Side-chain replacements in a nanobody against a Bacteroidota ester cyclase

The starting design is a 121-residue nanobody that sits on a Bacteroidota ester cyclase mainly through its CDR3 loop.

Target: MKKPLLYLLPLASILWSCGGHDPEHDKMMAEHRTMLAADSARHAGMEQMKQAAQRFYDMWMAGKTDGMEEIVGEKFMSHNPIPGITSTGIQQLKDMIALSSSTFTENKVEDMNMTADGDRVIAHYRWKAVNTGSMGEGMPATNKPIDVYSVDILRFENGKVVEHWGYLEEMKMMQQLGMMPGEDPAAKH

Starting nanobody: QVQLQESGGGLVQPGGSLRLSCAASGFTFSDSFMSWVRQAPGEGREWVSTISRNGGTTYYADSVEGRFTIARDNVKNTLYLLMDSLKSDDTAVYYCARSAFSGPGGFYMYWGQGTQVTVSS

The two are predicted to dock like this:
């Protein structure tokens, strides 16, 4: 007894066919696994770029460049070089950091938000510092604090930064440094 | 190589007018805020005026507002300062200045050689 369950063998066979040995199902599962592995690798690559970008800012804020070759490529180029620096490649960045450290002290990066997409990281952050060094010939230090939001774009090749674009709140910074009048909303027309 | 070359200075009587020009090369002019700065004898440099990248926003020191007009021509890579109602206190060397942002921790001003403006009776 009984044979009633044995006469459901076609149903059991149908469940087995639906469960694992349908070639179309197996193909779909293989494609799904491939997509999941690609997504995981892409996510890990983006996190690795963000980690390298964080080291870049840590080095810049500390005014130190030891180990920079681990995260910055030899062919590094900034589209916003510090004026007067004629070096190229990674040496350009090292010279930029050295000059920046002599011009601004008490550097802090706050509110860091990084977005990675493709071969790029977009870093949006708040930069605080004090202008304690000359900002150019005939421009003595102001000793005034600055507090501005900045955006950088960092492009990567082979896990290393190779290009840089930088933008910040330039008018607000000039006002904070006393290089133009601050706007009073009550006085505006 | 960044180059800023001022011209158009000279000797003028009080109440007179001058137009200063600054030819710029060695950088993307339209991507920079541009300023005029002046230095009177025996004094530090004093900010005069700033213009935004597209020329849409202008700023003036209180001492020159209403008398001076800053302008730019991004096709000719030239900055201008139109000076009206000149006073003896406007006597100075006038410098064309480029503000430059260079990433974290970097903000700098370049100056040209300057042009002398002398307002005397």
């Amino acid at each position: 007894m009984k044979k009633p369950l044995l006469y459901l063998l076609p149903l059991a066979s149908i469940l087995w066919s639906c469960g694992g040995h349908d070639p179309e199902h197996d193909k779909m599962m293989a494609e799904h696994r491939t997509m999941l592995a690609a997504d995981s690798a892409r996510h890990a690559g983006m996190e690795q770029m963000k980690q390298a970008a964080q080291r870049f800012y840590d080095m810049w804020m500390a005014g130190k460049t030891d180990g920079m070759e681990e995260i910055v490529g030899e062919k590094f180029m900034s589209h916003n070089p510090i004026p007067g620096i004629t070096s190229t490649g990674i040496q350009q960045l090292k010279d930029m950091i050295a000059l920046s450290s002599s011009t601004f002290t008490e550097n802090k990066v706050e509110d860091m938000n990084m977005t990675a997409d493709g071969d790029r990281v977009i870093a949006h952050y708040r930069w605080k510092a004090v202008n304690t060094g000359s900002m150019g010939e005939g421009m003595p230090a102001t000793n005034k604090p600055i507090d501005v939001y900045s955006v950088d774009i960092l492009r990567f090749e082979n896990g290393k930064v190779v290009e840089h674009w930088g933008y910040l709140e330039e008018m607000k910074m000039m006002q904070q440094l006393g290089m133009m009048p601050g706007e009073d909303p009550a006085a505006k027309h | 190589q960044v180059q800023l070359q001022e011209s158009g200075g000279g000797l003028v009587q009080p109440g007179g007018s001058l137009r200063l020009s600054c030819a710029a090369s060695g950088f993307t002019f339209s991507d920079s805020f541009m300023s005029w700065v002046r230095q009177a004898p025996g004094e530090g440099r004093e900010w005069v005026s700033t213009i935004s990248r597209n020329g849409g926003t202008t700023y003036y020191a209180d001492s020159v507002e209403g008398r001076f007009t800053i302008a730019r021509d991004n096709v000719k890579n030239t900055l201008y300062l139109l000076m009206d109602s000149l006073k003896s206190d406007d006597t100075a060397v006038y410098y064309c200045a480029r503000s430059a942002f260079s990433g974290p921790g970097g903000f700098y001003m370049y100056w040209g050689q300057g042009t002398q403006v002398t307002v005397s009776s």

Numbering is sequential along each chain, with no antibody scheme. In CDR3, Phe101 lies against target residues 166 to 168, Pro104 meets target Tyr57 and Trp60, and Phe107 occupies a methionine-rich patch. The nanobody's Phe33, Trp47 and Tyr59 add packing around target Met171 and Met180. Every structure and binding outcome here is a prediction, with no experimental measurement behind it.

1. The first mutant is Phe107Pro, replacing a ring that touches target Phe104, Met135, Met173, Met174, Leu177 and Met179. In silico, this should lower affinity, so the starting design remains the running best. The mutant has no reliable pose to inspect, though lost hydrophobic contact or a constrained backbone could be responsible.

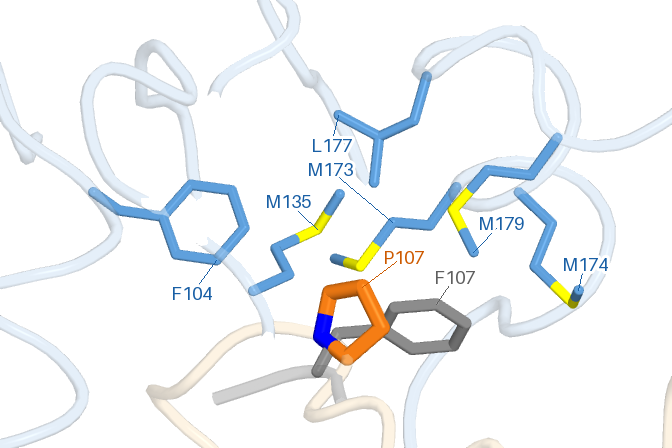
Phe107Pro, with the old side chain gray, the new one orange, and target residues including Phe104, Met135 and Met173 blue. Dashes in these pictures mark polar contacts in a single prediction; the discussion ignores those that don't recur across predictions.

2. Phe101Tyr comes with Tyr108Met. Phe101 rests on target Gly166, Tyr167 and Leu168, and Tyr108 on target Ile82, Leu99 and Met135. The pair is predicted to leave binding about unchanged and is not kept. Tyr101 adds hydrogen bonds to target Asn80, Tyr125 and Ser150, while Met108 keeps the old partners. Losses elsewhere, including the hydrogen bond from nanobody Trp47 to target Met179, may offset the gain.

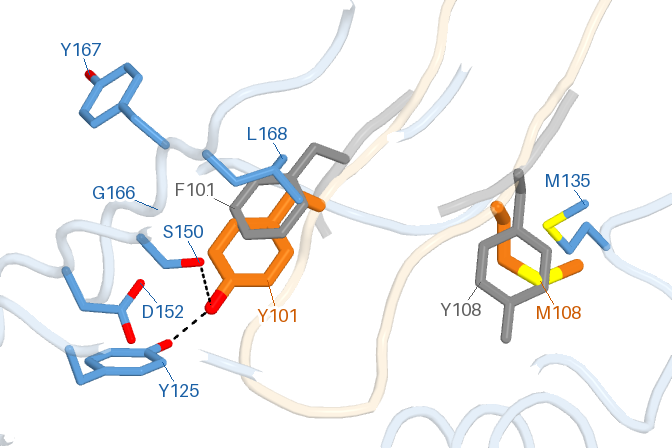
Phe101Tyr and Tyr108Met with target Tyr125, Met135, Ser150 and Tyr167.

3. Gly106Glu and Tyr110Asn both fall in CDR3. Gly106 only grazes target Ser100 and Trp127, while Tyr110 lies on target Pro83 and hydrogen-bonds to its backbone. Bearing these replacements, the nanobody is expected to bind far less strongly, and both are dropped. No dependable pose emerges. A charged side chain may fit poorly where glycine sat, but losing the tyrosine could matter too.

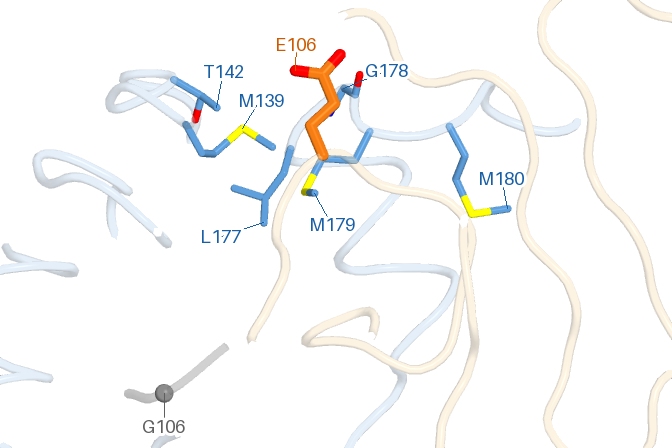
Gly106Glu, overlaid on the earlier design's pose, with target Met139, Thr142, Leu177 and Met179.

4. Gly105Val is paired with Phe107Pro. The Gly105 backbone hydrogen-bonds to target Ser100, and Phe107 fills the methionine patch. Against the running best, this mutant loses on predicted affinity. Val105 reaches target Trp60 and Ile82, while Pro107 keeps much of the patch but misses target Phe104 and Met174. Backbone hydrogen bonds to target Ser100 and Trp60 also disappear, and the new packing may not repay those losses.

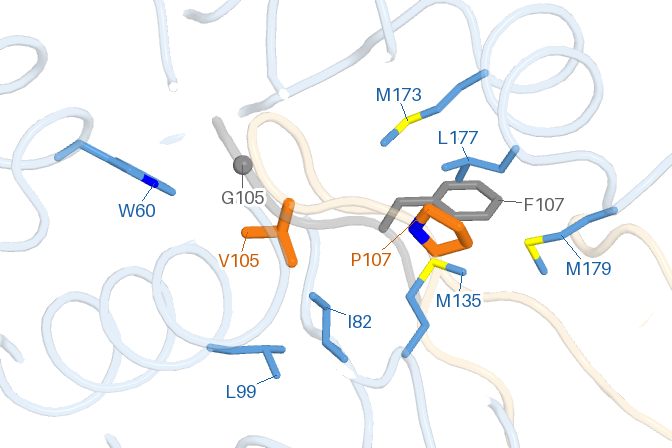
Phe107Pro and Gly105Val with target Trp60, Ile82, Met135 and Met173.

5. Ser102Asn and Tyr108Leu change two CDR3 residues that touch target Ile82, with Tyr108 also meeting target Leu99 and Met135. With both applied, modelled binding is reduced, so neither is retained. Asn102 hydrogen-bonds to target Ser78 and the Asn80 backbone, and Leu108 keeps the tyrosine's partners. These contacts do not explain the decline, although burying an amide can cost more than its hydrogen bonds return.

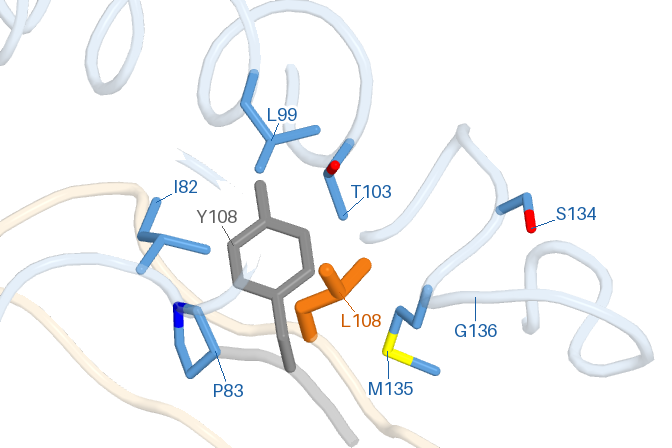
Tyr108Leu with target Ile82, Pro83, Leu99 and Met135.

6. Gly103Pro replaces a CDR3 glycine that merely brushes target Trp60, Asn80, Asp152 and His164. Placed in the running best, it shifts predicted binding favorably and is carried forward. Pro103 lies against the target strand at Gly166, Tyr167 and Leu168, with a backbone hydrogen bond to target His164. The ring probably fills spare room while limiting the loop's flexibility.

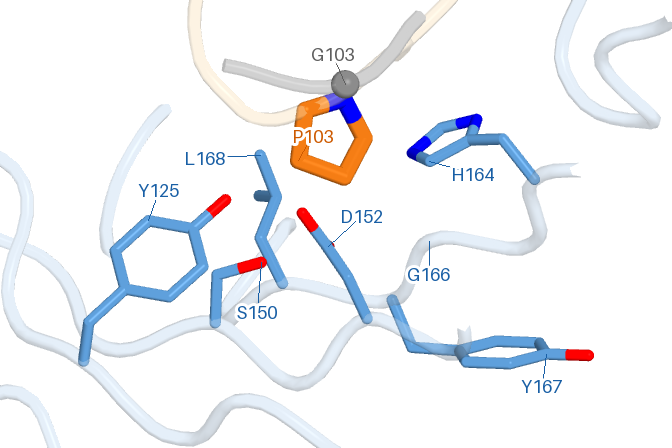
Gly103Pro with target His164, Gly166, Tyr167 and Leu168.

7. This mutant combines Phe33Met, Gly105Ile and Phe107Asn. Phe33, in CDR1, touches target Glu170, Met171 and Met180, Gly105 bonds to target Ser100, and Phe107 sits among the methionines. In silico, the trio should lower affinity sharply, and it is discarded. Met33 keeps target Glu170 and Met171, Ile105 meets target Trp60, Met96 and Ile97, and Asn107 contacts only target Trp127 and Met173. A polar amide at a greasy patch is a plausible cause, though it is not tested alone.

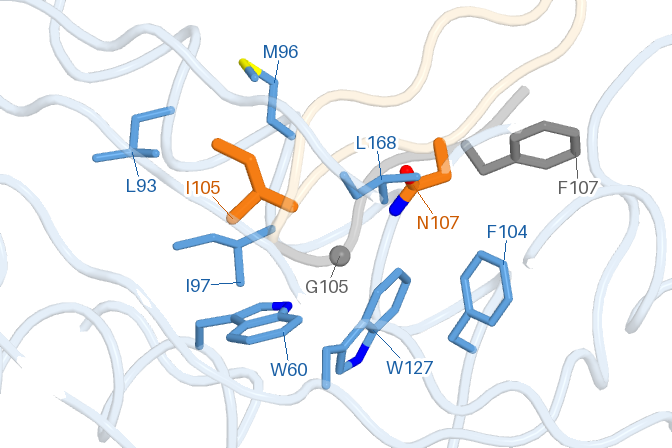
Phe107Asn and Gly105Ile with target Trp60, Met96, Ile97 and Trp127.

8. Pro104Leu and Gly105Val alter adjacent CDR3 positions. Pro104 contacts target Tyr57, Trp60, Met61 and Tyr125, and Gly105 has its backbone bond to target Ser100. The pair is predicted to strengthen binding and joins the running best. Leu104 meets target Phe56, Met96 and His164, with a backbone hydrogen bond to target Trp60, while Val105 touches target Ile82, Met96 and Leu99. Better filling of this nonpolar, largely helical surface is the likely reason, but the two contributions cannot be separated.

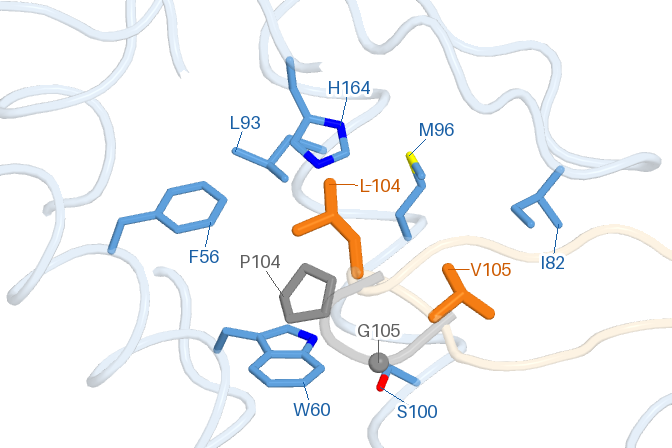
Pro104Leu and Gly105Val with target Phe56, Trp60, Ile82 and Met96.

9. Phe29Val, Ala100Ser and Phe107Pro arrive together. Phe29, in CDR1, has no persistent target contact, Ala100 rests on target Pro83, and Phe107 covers the methionine patch. Bearing all three, the nanobody is expected to bind more strongly and becomes the running best. Val29 stays off the target, nanobody Ser100 only skims target Pro83, and Pro107 retains target Met135, Met173, Leu177 and Met179. Nanobody Ser99 and Phe101 pick up target Met174 and Met173, respectively. Proline at 107 fared worse earlier, so the remodelled 103 to 105 segment may now accommodate it, or its companions may supply the gain.

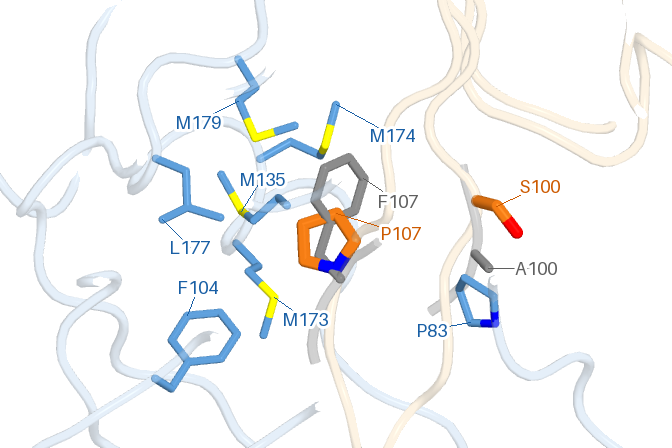
Phe107Pro and Ala100Ser with target Pro83, Met135, Met173 and Met179.

10. Pro107Leu is combined with Met109Lys. Pro107 sits in the methionine patch, while Met109 pairs backbone to backbone with target Met135 and lies against target Met139 and Met179. With these applied, computed binding is greatly reduced, and the running best stands. Leu107 loses target Met173 and Leu177, whereas Lys109 keeps the methionine's contacts. A charge among nonpolar side chains may be costly, as may leucine's different fit.

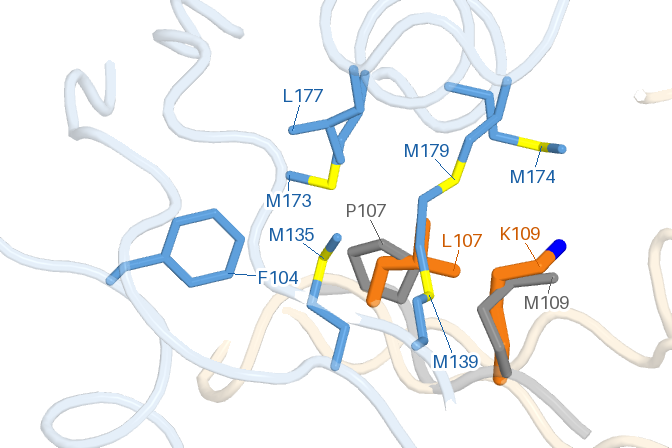
Pro107Leu and Met109Lys with target Met135, Met139, Met173 and Met179.

11. Met109Pro alone replaces the residue that bonds to target Met135 and touches target Met139 and Met179. Placed in the running best, it shifts predicted binding very unfavorably and is rejected. Pro109 keeps only target Met139. Proline has no backbone NH to donate, which probably explains the missing hydrogen bond, and its short ring covers less surface.

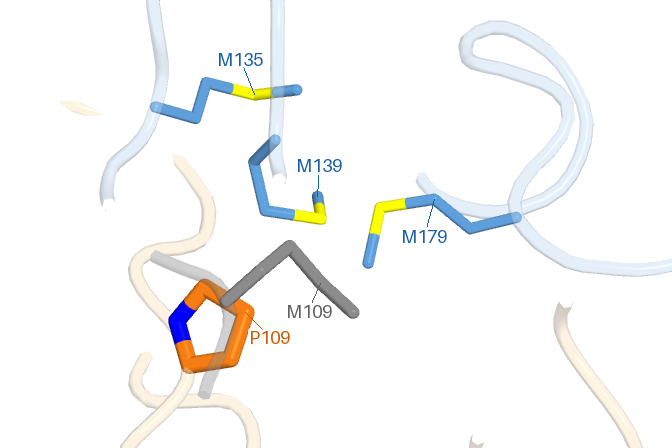
Met109Pro with target Met135, Met139 and Met179.

12. Arg53Met accompanies Met109Ser. Arg53, in CDR2, forms a salt bridge with target Glu170, and Met109 engages the same target methionines as before. In silico, the pair should lower affinity steeply, so neither is kept. Met53 hardly reaches target Glu170, and Ser109 preserves the backbone bond but loses the side-chain packing. Either the lost salt bridge or the lost packing could account for the drop.

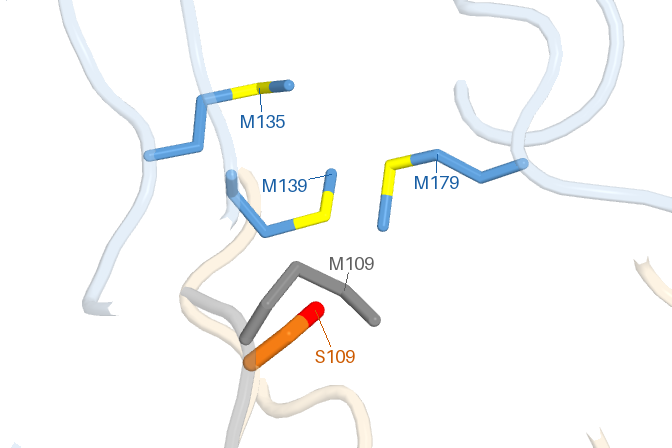
Met109Ser with target Met135, Met139 and Met179.

13. Val105Ala trims a CDR3 side chain that now contacts target Met96 and Leu99. It is predicted to leave binding essentially unchanged, and valine stays. Ala105 touches target Leu99 and Ser100, suggesting that a smaller nonpolar group finds comparable contact along this helix.

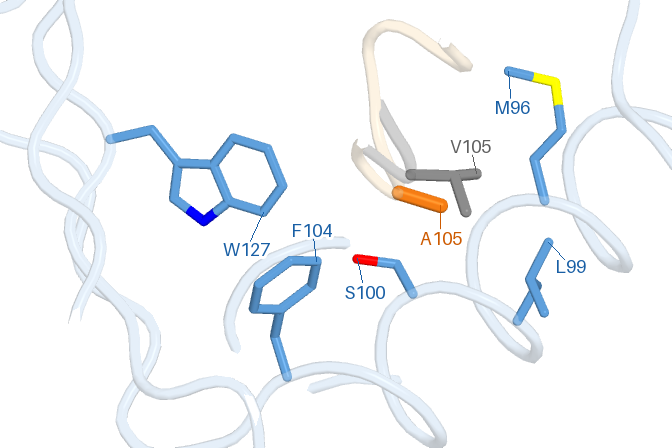
Val105Ala with target Met96, Leu99 and Ser100.

14. Thr57Asp changes a CDR2 residue with no lasting target contact. Bearing it, the nanobody is expected to bind with about the same strength, and threonine is retained. Asp57 also stays clear of the target, so its charge probably faces solvent.

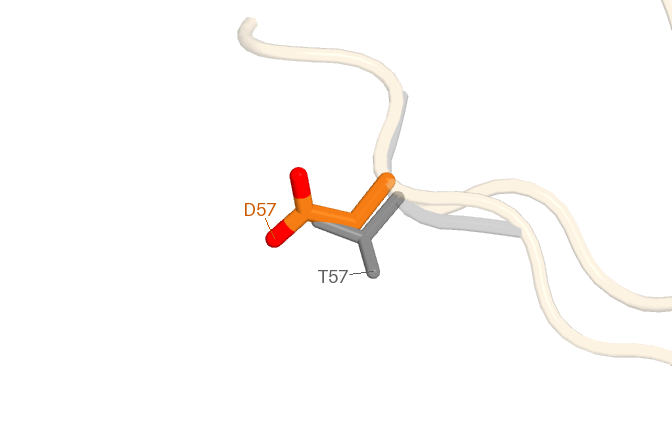
Thr57Asp, with no target residue near enough to draw.

15. Phe33Val is paired with Ser102Ala. Phe33 lies on target Glu170 and Met171, and Ser102 on target Ile82. Against the running best, this mutant wins on predicted affinity, and both replacements are kept. Each holds its old partners, with Val33 adding target Met174 and Ala102 adding target Asn80. The backbone of nanobody Phe101 also gains a hydrogen bond to target Asn80. Compact nonpolar side chains may let the surfaces settle closer, though neither is tested separately.

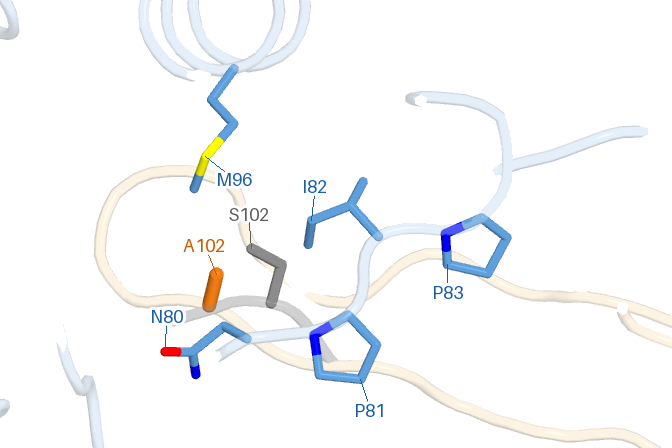
Ser102Ala with target Asn80, Pro81 and Ile82.

That mutant is the best design overall and is predicted to bind far more strongly than the start. It carries Phe29Val, Phe33Val, Ala100Ser, Ser102Ala, Gly103Pro, Pro104Leu, Gly105Val and Phe107Pro.

Final nanobody: QVQLQESGGGLVQPGGSLRLSCAASGFTVSDSVMSWVRQAPGEGREWVSTISRNGGTTYYADSVEGRFTIARDNVKNTLYLLMDSLKSDDTAVYYCARSSFAPLVGPYMYWGQGTQVTVSS

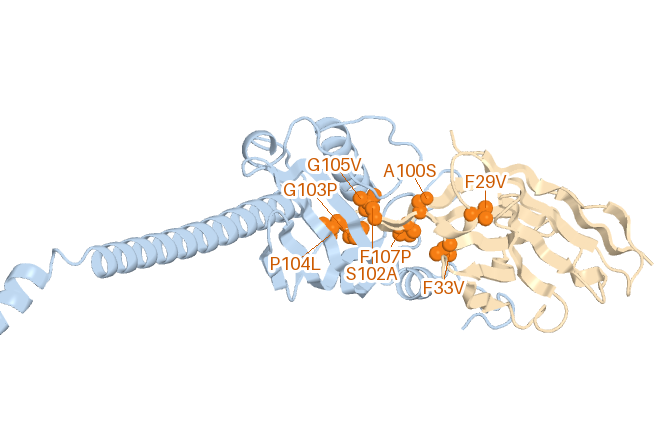
The whole final complex, with the target pale blue, the nanobody pale orange and side chains that differ from the start as orange spheres.

For this target, the predictions favor a largely nonpolar CDR3. Proline at nanobody position 103, against target residues 166 to 168, is the only gain shown by a single replacement. Around it they favor an aromatic ring at 101, alanine at 102, leucine at 104 near target Trp60, and valine or alanine at 105 beside target Leu99. Outside the loop, the favored design has a compact valine at 33 and keeps Arg53 paired with target Glu170, although both positions change only alongside others.

At the target's methionine-rich surface, the predictions favor nanobody Met109, which supplies both a backbone hydrogen bond and a long nonpolar side chain. Position 107 appears to suit phenylalanine or proline, depending on the rest of the design. They argue against proline at 109 and, less directly, against charged or polar side chains at 106, 107 and 109. Mutants that add hydrogen bonds through the side chains at 101 or 102 bring no predicted gain, so close nonpolar fit looks like the better guide here.